Shaping a minibinder against a 4'-phosphopantetheinyl transferase domain

A site that mixes oily side chains with acids and bases poses an awkward problem: a binder must cover the nonpolar surface without cutting charged groups off from water and leaving them unpaired. The target here, a 4'-phosphopantetheinyl transferase domain-containing protein, presents such a site. All structures and binding outcomes below are computed, and none is measured.

Target sequence: MPVVFNINIDDDTTLSVWKIEETEAQLMAGLQLKQHELDFISSLNNGKRLLHWLSTRVLLRTMLNTSEYIDCQMDEHGKPYLPNSDYHISFSHSYDYAAVMIGKAKKVGVDIELIKHKIKSIKHKFLSDAELAQKQIGDNINGLYVCWCAKEAIYKWNGRKGLEFKQDIHIKPFKLKDDGILTAVVDLPEGPRELDVRYFKTDDGYMLGYVVA

Starting binder, 94 residues: GLAYVLRKVAEFKANGGTLKHREAARRAIRAMLRELRAAPDANSPETQALIQFLVDLYRAVDDAPGESEHPPGKSGISSIDYLLQRNEREQQQQ

Co-folded model of the target and the binder:
């Protein structure tokens, strides 16, 4: 897989973003799949679902740098995890890209999305009026995708269902850049939490957002 | 106050765990947590015990059986693409 973006954020935290150029057969050859995984992937319908599932697992294996079987499971909230490891894991995929983030000391969340103008039709579903009043967000496709990727990355970082993007994640004012940082306040039941989300627009029209905390 | 929160949790349980009732219970709990943490007596042992009770209650509501909340990732599309597709269907039904 050609690496588009690879960052060692700290000694325990890594993000890799790969452009998928391999076939499903090539990706399968890079994995050690057990029968229960083969059974699961046989149930995946058409489209890119199998391609994306395989790509994230090959990327994870590359990042862990191991020849051993990797037992990657999904918990009750749909979050990937390794039952015999202390790693926190986040996956994302969109069209031609797969992204994997791993962290040992801190929780992680990543989101990558192909930028589409249609996001304007749903902006009120995930952003408050106060957030939309910021011109760099409400009138700007890139700003809308930065906010979506940030809230999705925070959702994955949190790791539990029930976090509402509009009501529970509040993006503070920021200056939109092609590569930047924003701050959000997340209303968790344990208390409000301030999080920084790094974001980055690719040359070929994808938006990436990620958080480690 | 607390009576309102407990009523919303009871409504959630009585209605078979619908998503609407789960969200209402979560919002009621969060609103009370914000008030208790902003109160002058927030650090008292009594207020901290009530805060902890409400945090535990939120998690019980969150984990209770009922309607699945989050559709993202189904059918091999991203959550935003799923939301876009759903929005288009809703617009066409009008």
């Amino acid at each position: 897989m050609p690496v588009v973006f690879n960052i060692n954020i700290d000694d325990d935290t890594t993000l890799s973003v790969w452009k998928i150029e391999e076939t499903e057969a090539q990706l399968m050859a890079g994995l050690q799949l057990k029968q229960h995984e083969l059974d699961f992937i046989s149930s995946l319908n058409n489209g890119k679902r199998l391609l994306h599932w395989l790509s994230t697992r090959v990327l994870l294996r590359t990042m862990l740098n191991t020849s051993e079987y990797i037992d990657c499971q999904m918990d009750e909230h749909g979050k990937p995890y390794l039952p015999n490891s202390d790693y926190h894991i986040s996956f994302s995929h969109s069209y031609d890209y797969a992204a994997v983030m791993i962290g040992k000391a801190k929780k992680v969340g990543v989101d990558i999305e192909l930028i589409k103008h249609k996001i304007k039709s749903i902006k009120h579903k995930f952003l408050s009026d106060a957030e939309l009043a910021q011109k760099q967000i409400g009138d700007n496709i890139n700003g809308l995708y930065v906010c979506w990727c940030a809230k999705e990355a925070i959702y994955k970082w949190n790791g539990r269902k029930g976090l509402e993007f509009k009501q529970d994640i509040h993006i503070k004012p920021f200056k939109l850049k092609d590569d930047g940082i924003l701050t959000a306040v997340v209303d968790l039941p344990e208390g409000p939490r301030e999080l920084d989300v790094r974001y980055f627009k690719t040359d070929d029209g994808y938006m990436l957002g990620y958080v480690v905390a | 106050g607390l009576a309102y929160v407990l009523r919303k949790v009871a409504e959630f349980k009585a209605n078979g765990g619908t998503l609407k009732h789960r969200e209402a219970a979560r919002r009621a709990i969060r609103a009370m947590l914000r008030e208790l943490r902003a109160a002058p007596d927030a650090n008292s042992p009594e207020t901290q015990a009530l805060i902890q009770f409400l945090v535990d209650l939120y998690r019980a509501v969150d984990d209770a059986p009922g309607e699945s909340e989050h559709p993202p990732g189904k059918s091999g599309i991203s959550s935003i693409d799923y939301l876009l597709q759903r929005n288009e269907r809703e617009q066409q039904q009008q």

Each mutant is built on and compared with the template, the best design so far, beginning with this binder.

The first swap is R59→Y, in binder helix 3. The arginine forms a salt bridge with target E190 and rests against P189 and the similarly charged R160. The modelled interaction gets stronger, and the mutant becomes the template. Tyrosine packs against all three residues and hydrogen-bonds to E190, so it probably keeps a polar link while relieving repulsion.

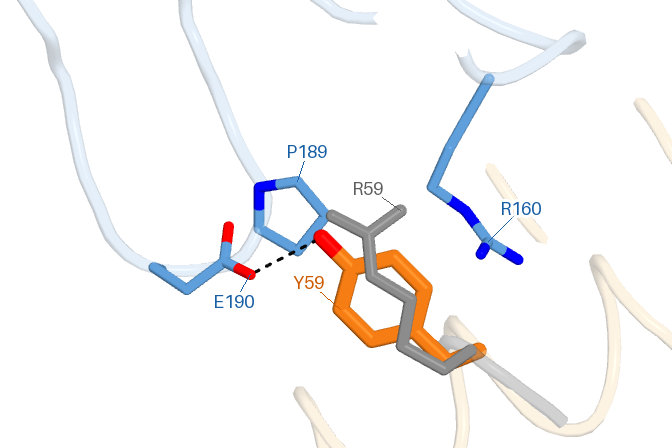
R59→Y, with the old side chain in gray, the new one in orange, and target R160, P189 and E190 in blue. Dashes in these pictures mark polar contacts in a single prediction; the description keeps to bonds found in a majority of the models.

G73→E changes a loop glycine with no steady contact, while S79→Y changes a helix 4 serine lying against target W148. Predicted affinity is higher, and both swaps stay. Binder E73 only grazes the target, but Y79 reaches target F165 as well as W148. Broader aromatic packing is a plausible cause, though the swaps are not tested separately.

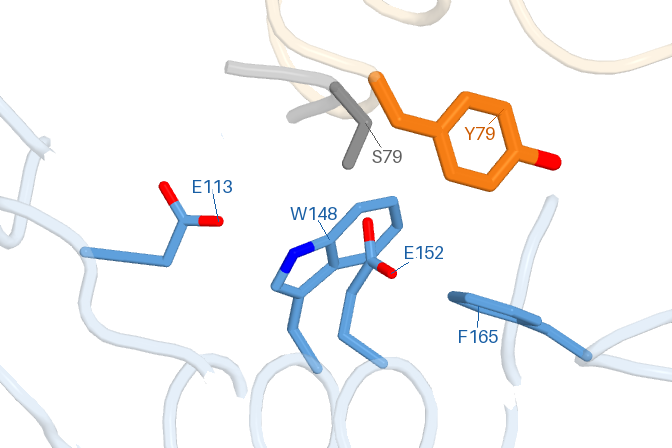
S79→Y beside target E113, W148, E152 and F165.

The next mutant pairs L33→A in helix 2 with D81→L in helix 4. The leucine brushes target P189, and the aspartate forms a salt bridge with K116. Predicted affinity is far lower, so the template stands. The binder shifts, with A33 out of steady contact and L81 just reaching target K118. The lost charge pair may have helped hold helix 4 in place.

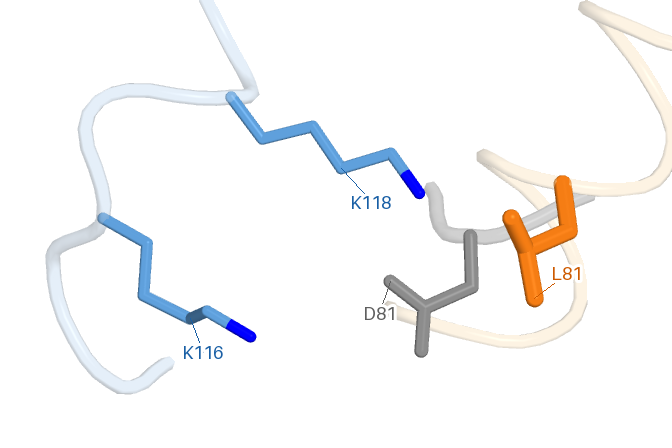
D81→L near target K116 and K118.

Loop swaps E73→D and S75→M come with D81→K and L84→A in helix 4. The old loop residues skim target R49, the aspartate pairs with K116, and the leucine lies against K118 and I122. The modelled interaction gets weaker, and none is kept. In a shifted pose, the backbone of M75 hydrogen-bonds to target R49, but K81 has no steady partner and A84 hardly reaches target I122. The helix 4 losses likely outweigh the new bond.

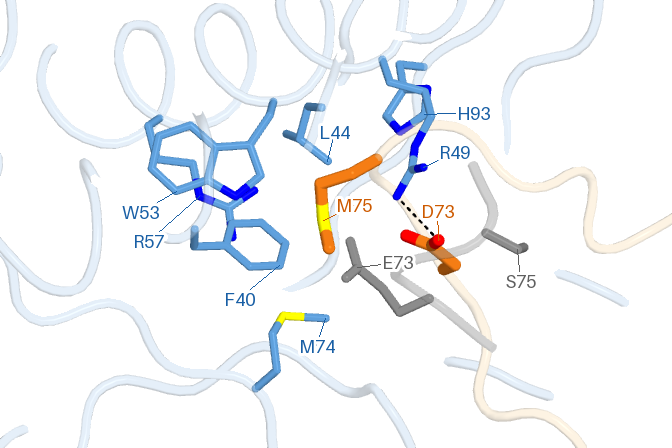
E73→D and S75→M, with target residues including F40, R49 and M74.

H70→R replaces a loop histidine that packs against target Y155 and hydrogen-bonds to it. Predicted affinity rises, making this the new template. Arginine keeps the packing and adds a salt bridge to target E152, while binder K74 gains contacts with target S43 and L44. A long, positive side chain seems suited to lying along the ring and reaching the acid.

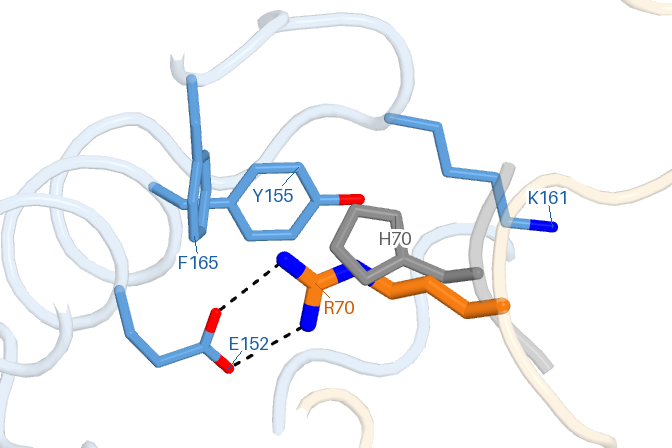
H70→R among target E152, Y155, K161 and F165.

Another mutant combines R30→K in helix 2, D62→Y in helix 3, E69→L in the loop and E90→K in helix 4. The three helical residues form salt bridges with target D168, R160 and K125, respectively, and the loop glutamate grazes G162. The modelled interaction strengthens, and all four enter the template. K30 now bridges target D168 and D187. Y62 covers target K161 and G162 and hydrogen-bonds to E164, against which binder L69 also settles. K90 sits near a like charge, target K125, so it may be a cost that the other swaps cover.

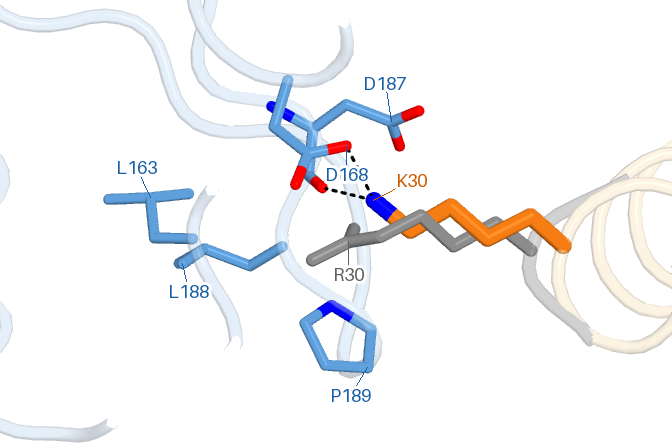
R30→K with target L163, D168, D187, L188 and P189.

E23→R in helix 2 and V55→H in helix 3 are tried with L84→E and E88→S in helix 4. E23 lies near the acidic target E164, and V55 against target P189 and E190; L84 contacts target K118 and I122, and E88 pairs with that lysine. Predicted affinity is lower, and the template is unchanged. R23 gains a salt bridge to target E164 and H55 a hydrogen bond to target E190, but E84 loses the isoleucine and S88 has no steady contact. New polar links apparently cannot repay what helix 4 gives up.

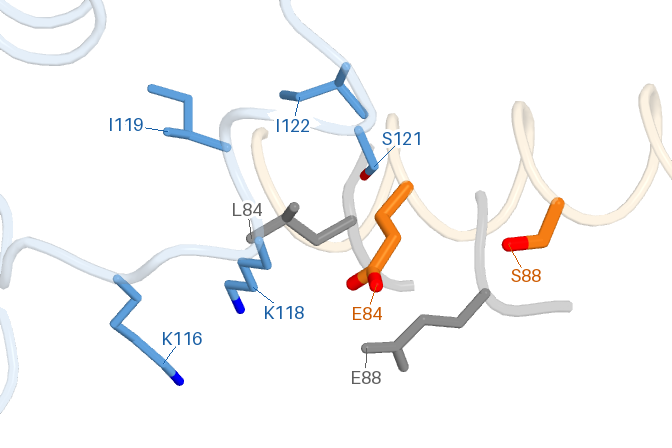
L84→E and E88→S facing target K116, K118, I119, S121 and I122.

Next come K30→R, R37→K, E73→S and L83→E. In helix 2, K30 bridges its two target acids and R37 hydrogen-bonds to the backbone of target P189 and E190. E73 rests on target G78, and L83, in helix 4, on target I122 and W148. The modelled interaction gets much weaker, and the mutant is dropped. The pose moves: R30 loses both bridges, K37 and S73 make only glancing contact, and E83 pairs with target K125 but leaves W148. Both the lost polar anchors and a charge on nonpolar surface could contribute.

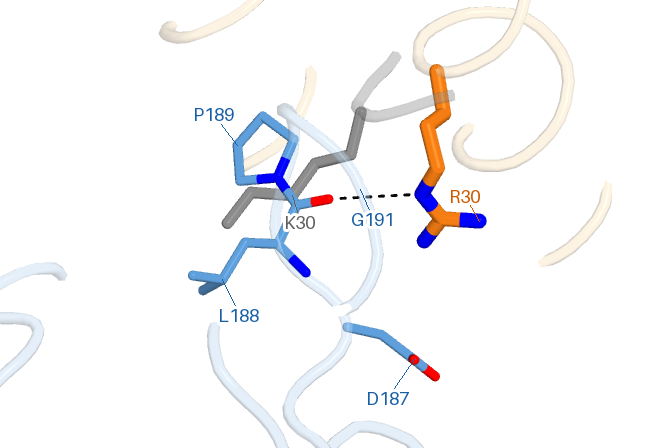
K30→R near target D187, L188, P189 and G191, with the old binder laid onto the new pose.

D81→W and N87→W both alter helix 4, where the aspartate pairs with target K116 and the asparagine hydrogen-bonds to S121 and touches I122. Predicted affinity falls sharply, and neither swap stays. The mutant cannot be placed reliably on the target, so its contacts are unknown. Two bulky rings may simply not fit here.

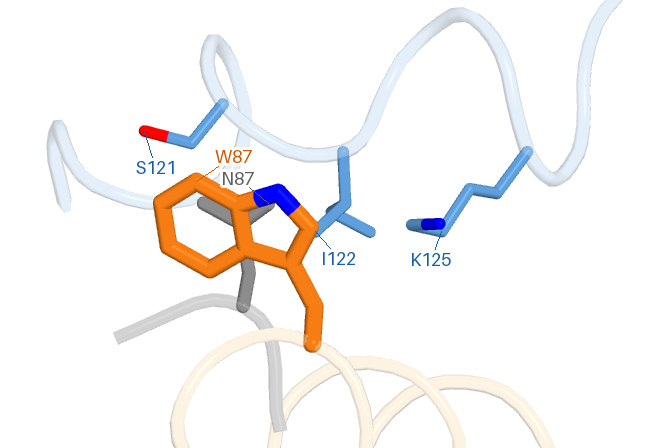
N87→W beside target S121, I122 and K125.

K30→I and L84→D replace the lysine bridging target D168 and D187 and the leucine covering K118 and I122. The template survives, as the modelled interaction is far weaker. I30 leans on target P189 and D84 hydrogen-bonds to target S121, while binder D81 and N87 lose their salt bridge and hydrogen bond. Each swap looks mismatched, with hydrocarbon offered to acids and an acid to hydrocarbon.

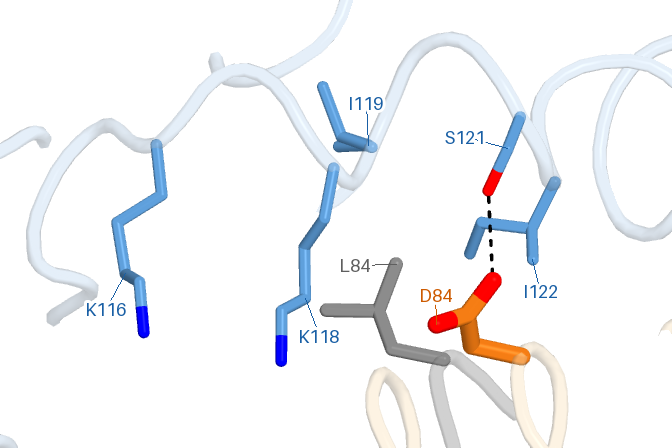
L84→D with target K116, K118, I119, S121 and I122.

G76→Q, at a loop glycine that skims target R49, accompanies D81→Y, at the partner of target K116. Predicted affinity is much lower, and both are discarded. The binder shifts, leaving Q76 brushing target K156 and Y81 without steady contact. Loss of the aspartate's salt bridge is again a likely contributor.

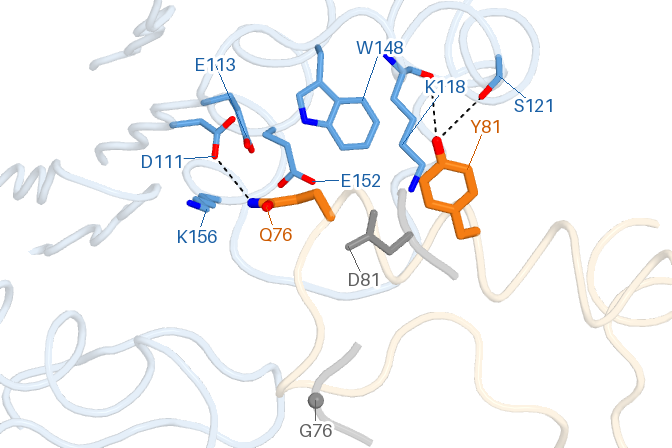
D81→Y and G76→Q near target residues including K118 and K156, with the old binder laid onto the new pose.

Helix 2 swaps K20→E and R26→L are joined by Y62→D and R70→Y. K20 has no steady contact, R26 bridges target E164 and D168, Y62 covers target K161 and G162, and R70 pairs with target E152. The modelled interaction weakens greatly, so the template holds. E20 remains unengaged, L26 touches target G162, D62 regains target R160, and Y70 hydrogen-bonds to target E152. Removing two arginines that face acids probably hurts, although the blame cannot be divided among four swaps.

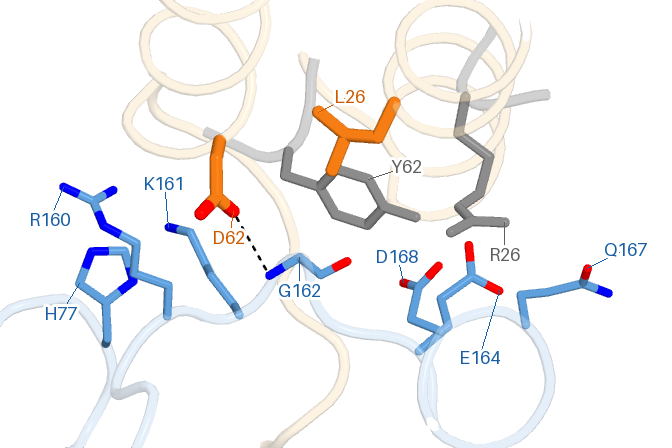
Y62→D and R26→L, with target residues including R160, G162, E164 and D168.

E88→Q alone neutralizes the helix 4 glutamate paired with target K118. Predicted affinity is about the same, and the template keeps E88. Glutamine makes only faint contact with the lysine, suggesting that this salt bridge contributes little, as is common for charge pairs open to water.

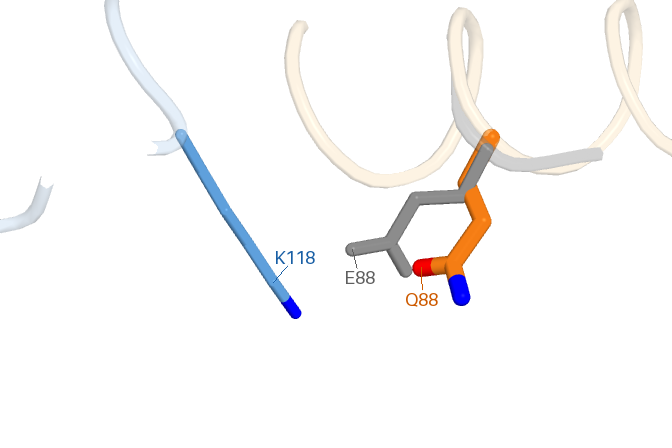
E88→Q beside target K118.

G76→Y replaces the loop glycine near target R49, and I80→V shortens a helix 4 residue nestled against target I119, Y145 and W148. The modelled interaction is essentially unchanged, and neither is adopted. Y76 packs against target R49, W53 and H93 and hydrogen-bonds to W53, while V80 trades target Y145 for E113. Gains and losses may cancel, or both swaps may be neutral; the contacts cannot settle which.

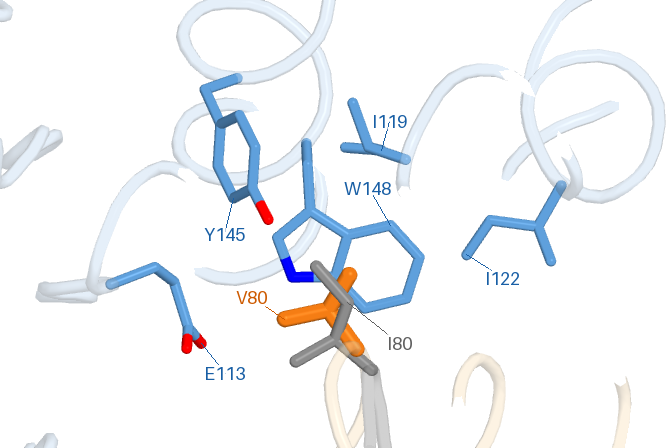
I80→V among target E113, I119, I122, Y145 and W148.

R70→Y is now tried alone, replacing the arginine that bridges to target E152 and lies on Y155. Predicted affinity is lower, so arginine stays. Tyrosine packs against target Y155 and hydrogen-bonds to it, much as histidine does, but offers no salt bridge. Together, the three residues suggest that positive charge is the advantage here.

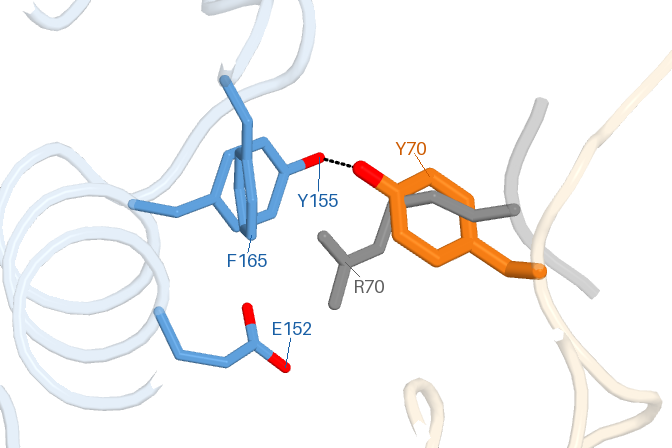
R70→Y with target E152, Y155 and F165.

The best design overall carries R30→K, R59→Y, D62→Y, E69→L, H70→R, G73→E, S79→Y and E90→K, and its predicted affinity is far higher than the starting binder's.

Final sequence: GLAYVLRKVAEFKANGGTLKHREAARRAIKAMLRELRAAPDANSPETQALIQFLVDLYYAVYDAPGESLRPPEKSGISYIDYLLQRNERKQQQQ

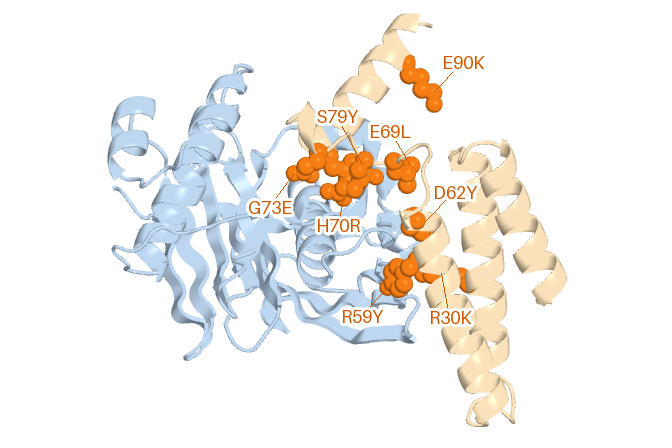
The final complex, with the target in pale blue, the binder in pale orange, and side chains that differ from the start as orange spheres.

Against this target, the predictions favor a binder whose helix 4 presents a nonpolar face: an aromatic Y79 for target W148 and F165, and aliphatic I80, L83 and L84 for the patch around target I119, I122 and W148. Beside that face they favor an acid at binder position 81 for target K116. Every mutant replacing D81, L83 or L84 has lower predicted affinity, though each also carries other swaps.

Elsewhere, the favored binder sets positive side chains against target acids, with R70 facing E152, R26 facing E164 and D168, and K30 facing D168 and D187. Binder R37 holds the target backbone at P189 and E190, and tyrosines at binder positions 59 and 62 cover the target loop from R160 to G162. Only the benefits of Y59 and R70 are isolated by single swaps, while position 88 tolerates losing its charge. The predictions argue against acids on the nonpolar face of helix 4, bulky rings at 81 and 87 together, and stripping positive charge from the positions that meet the target's acids.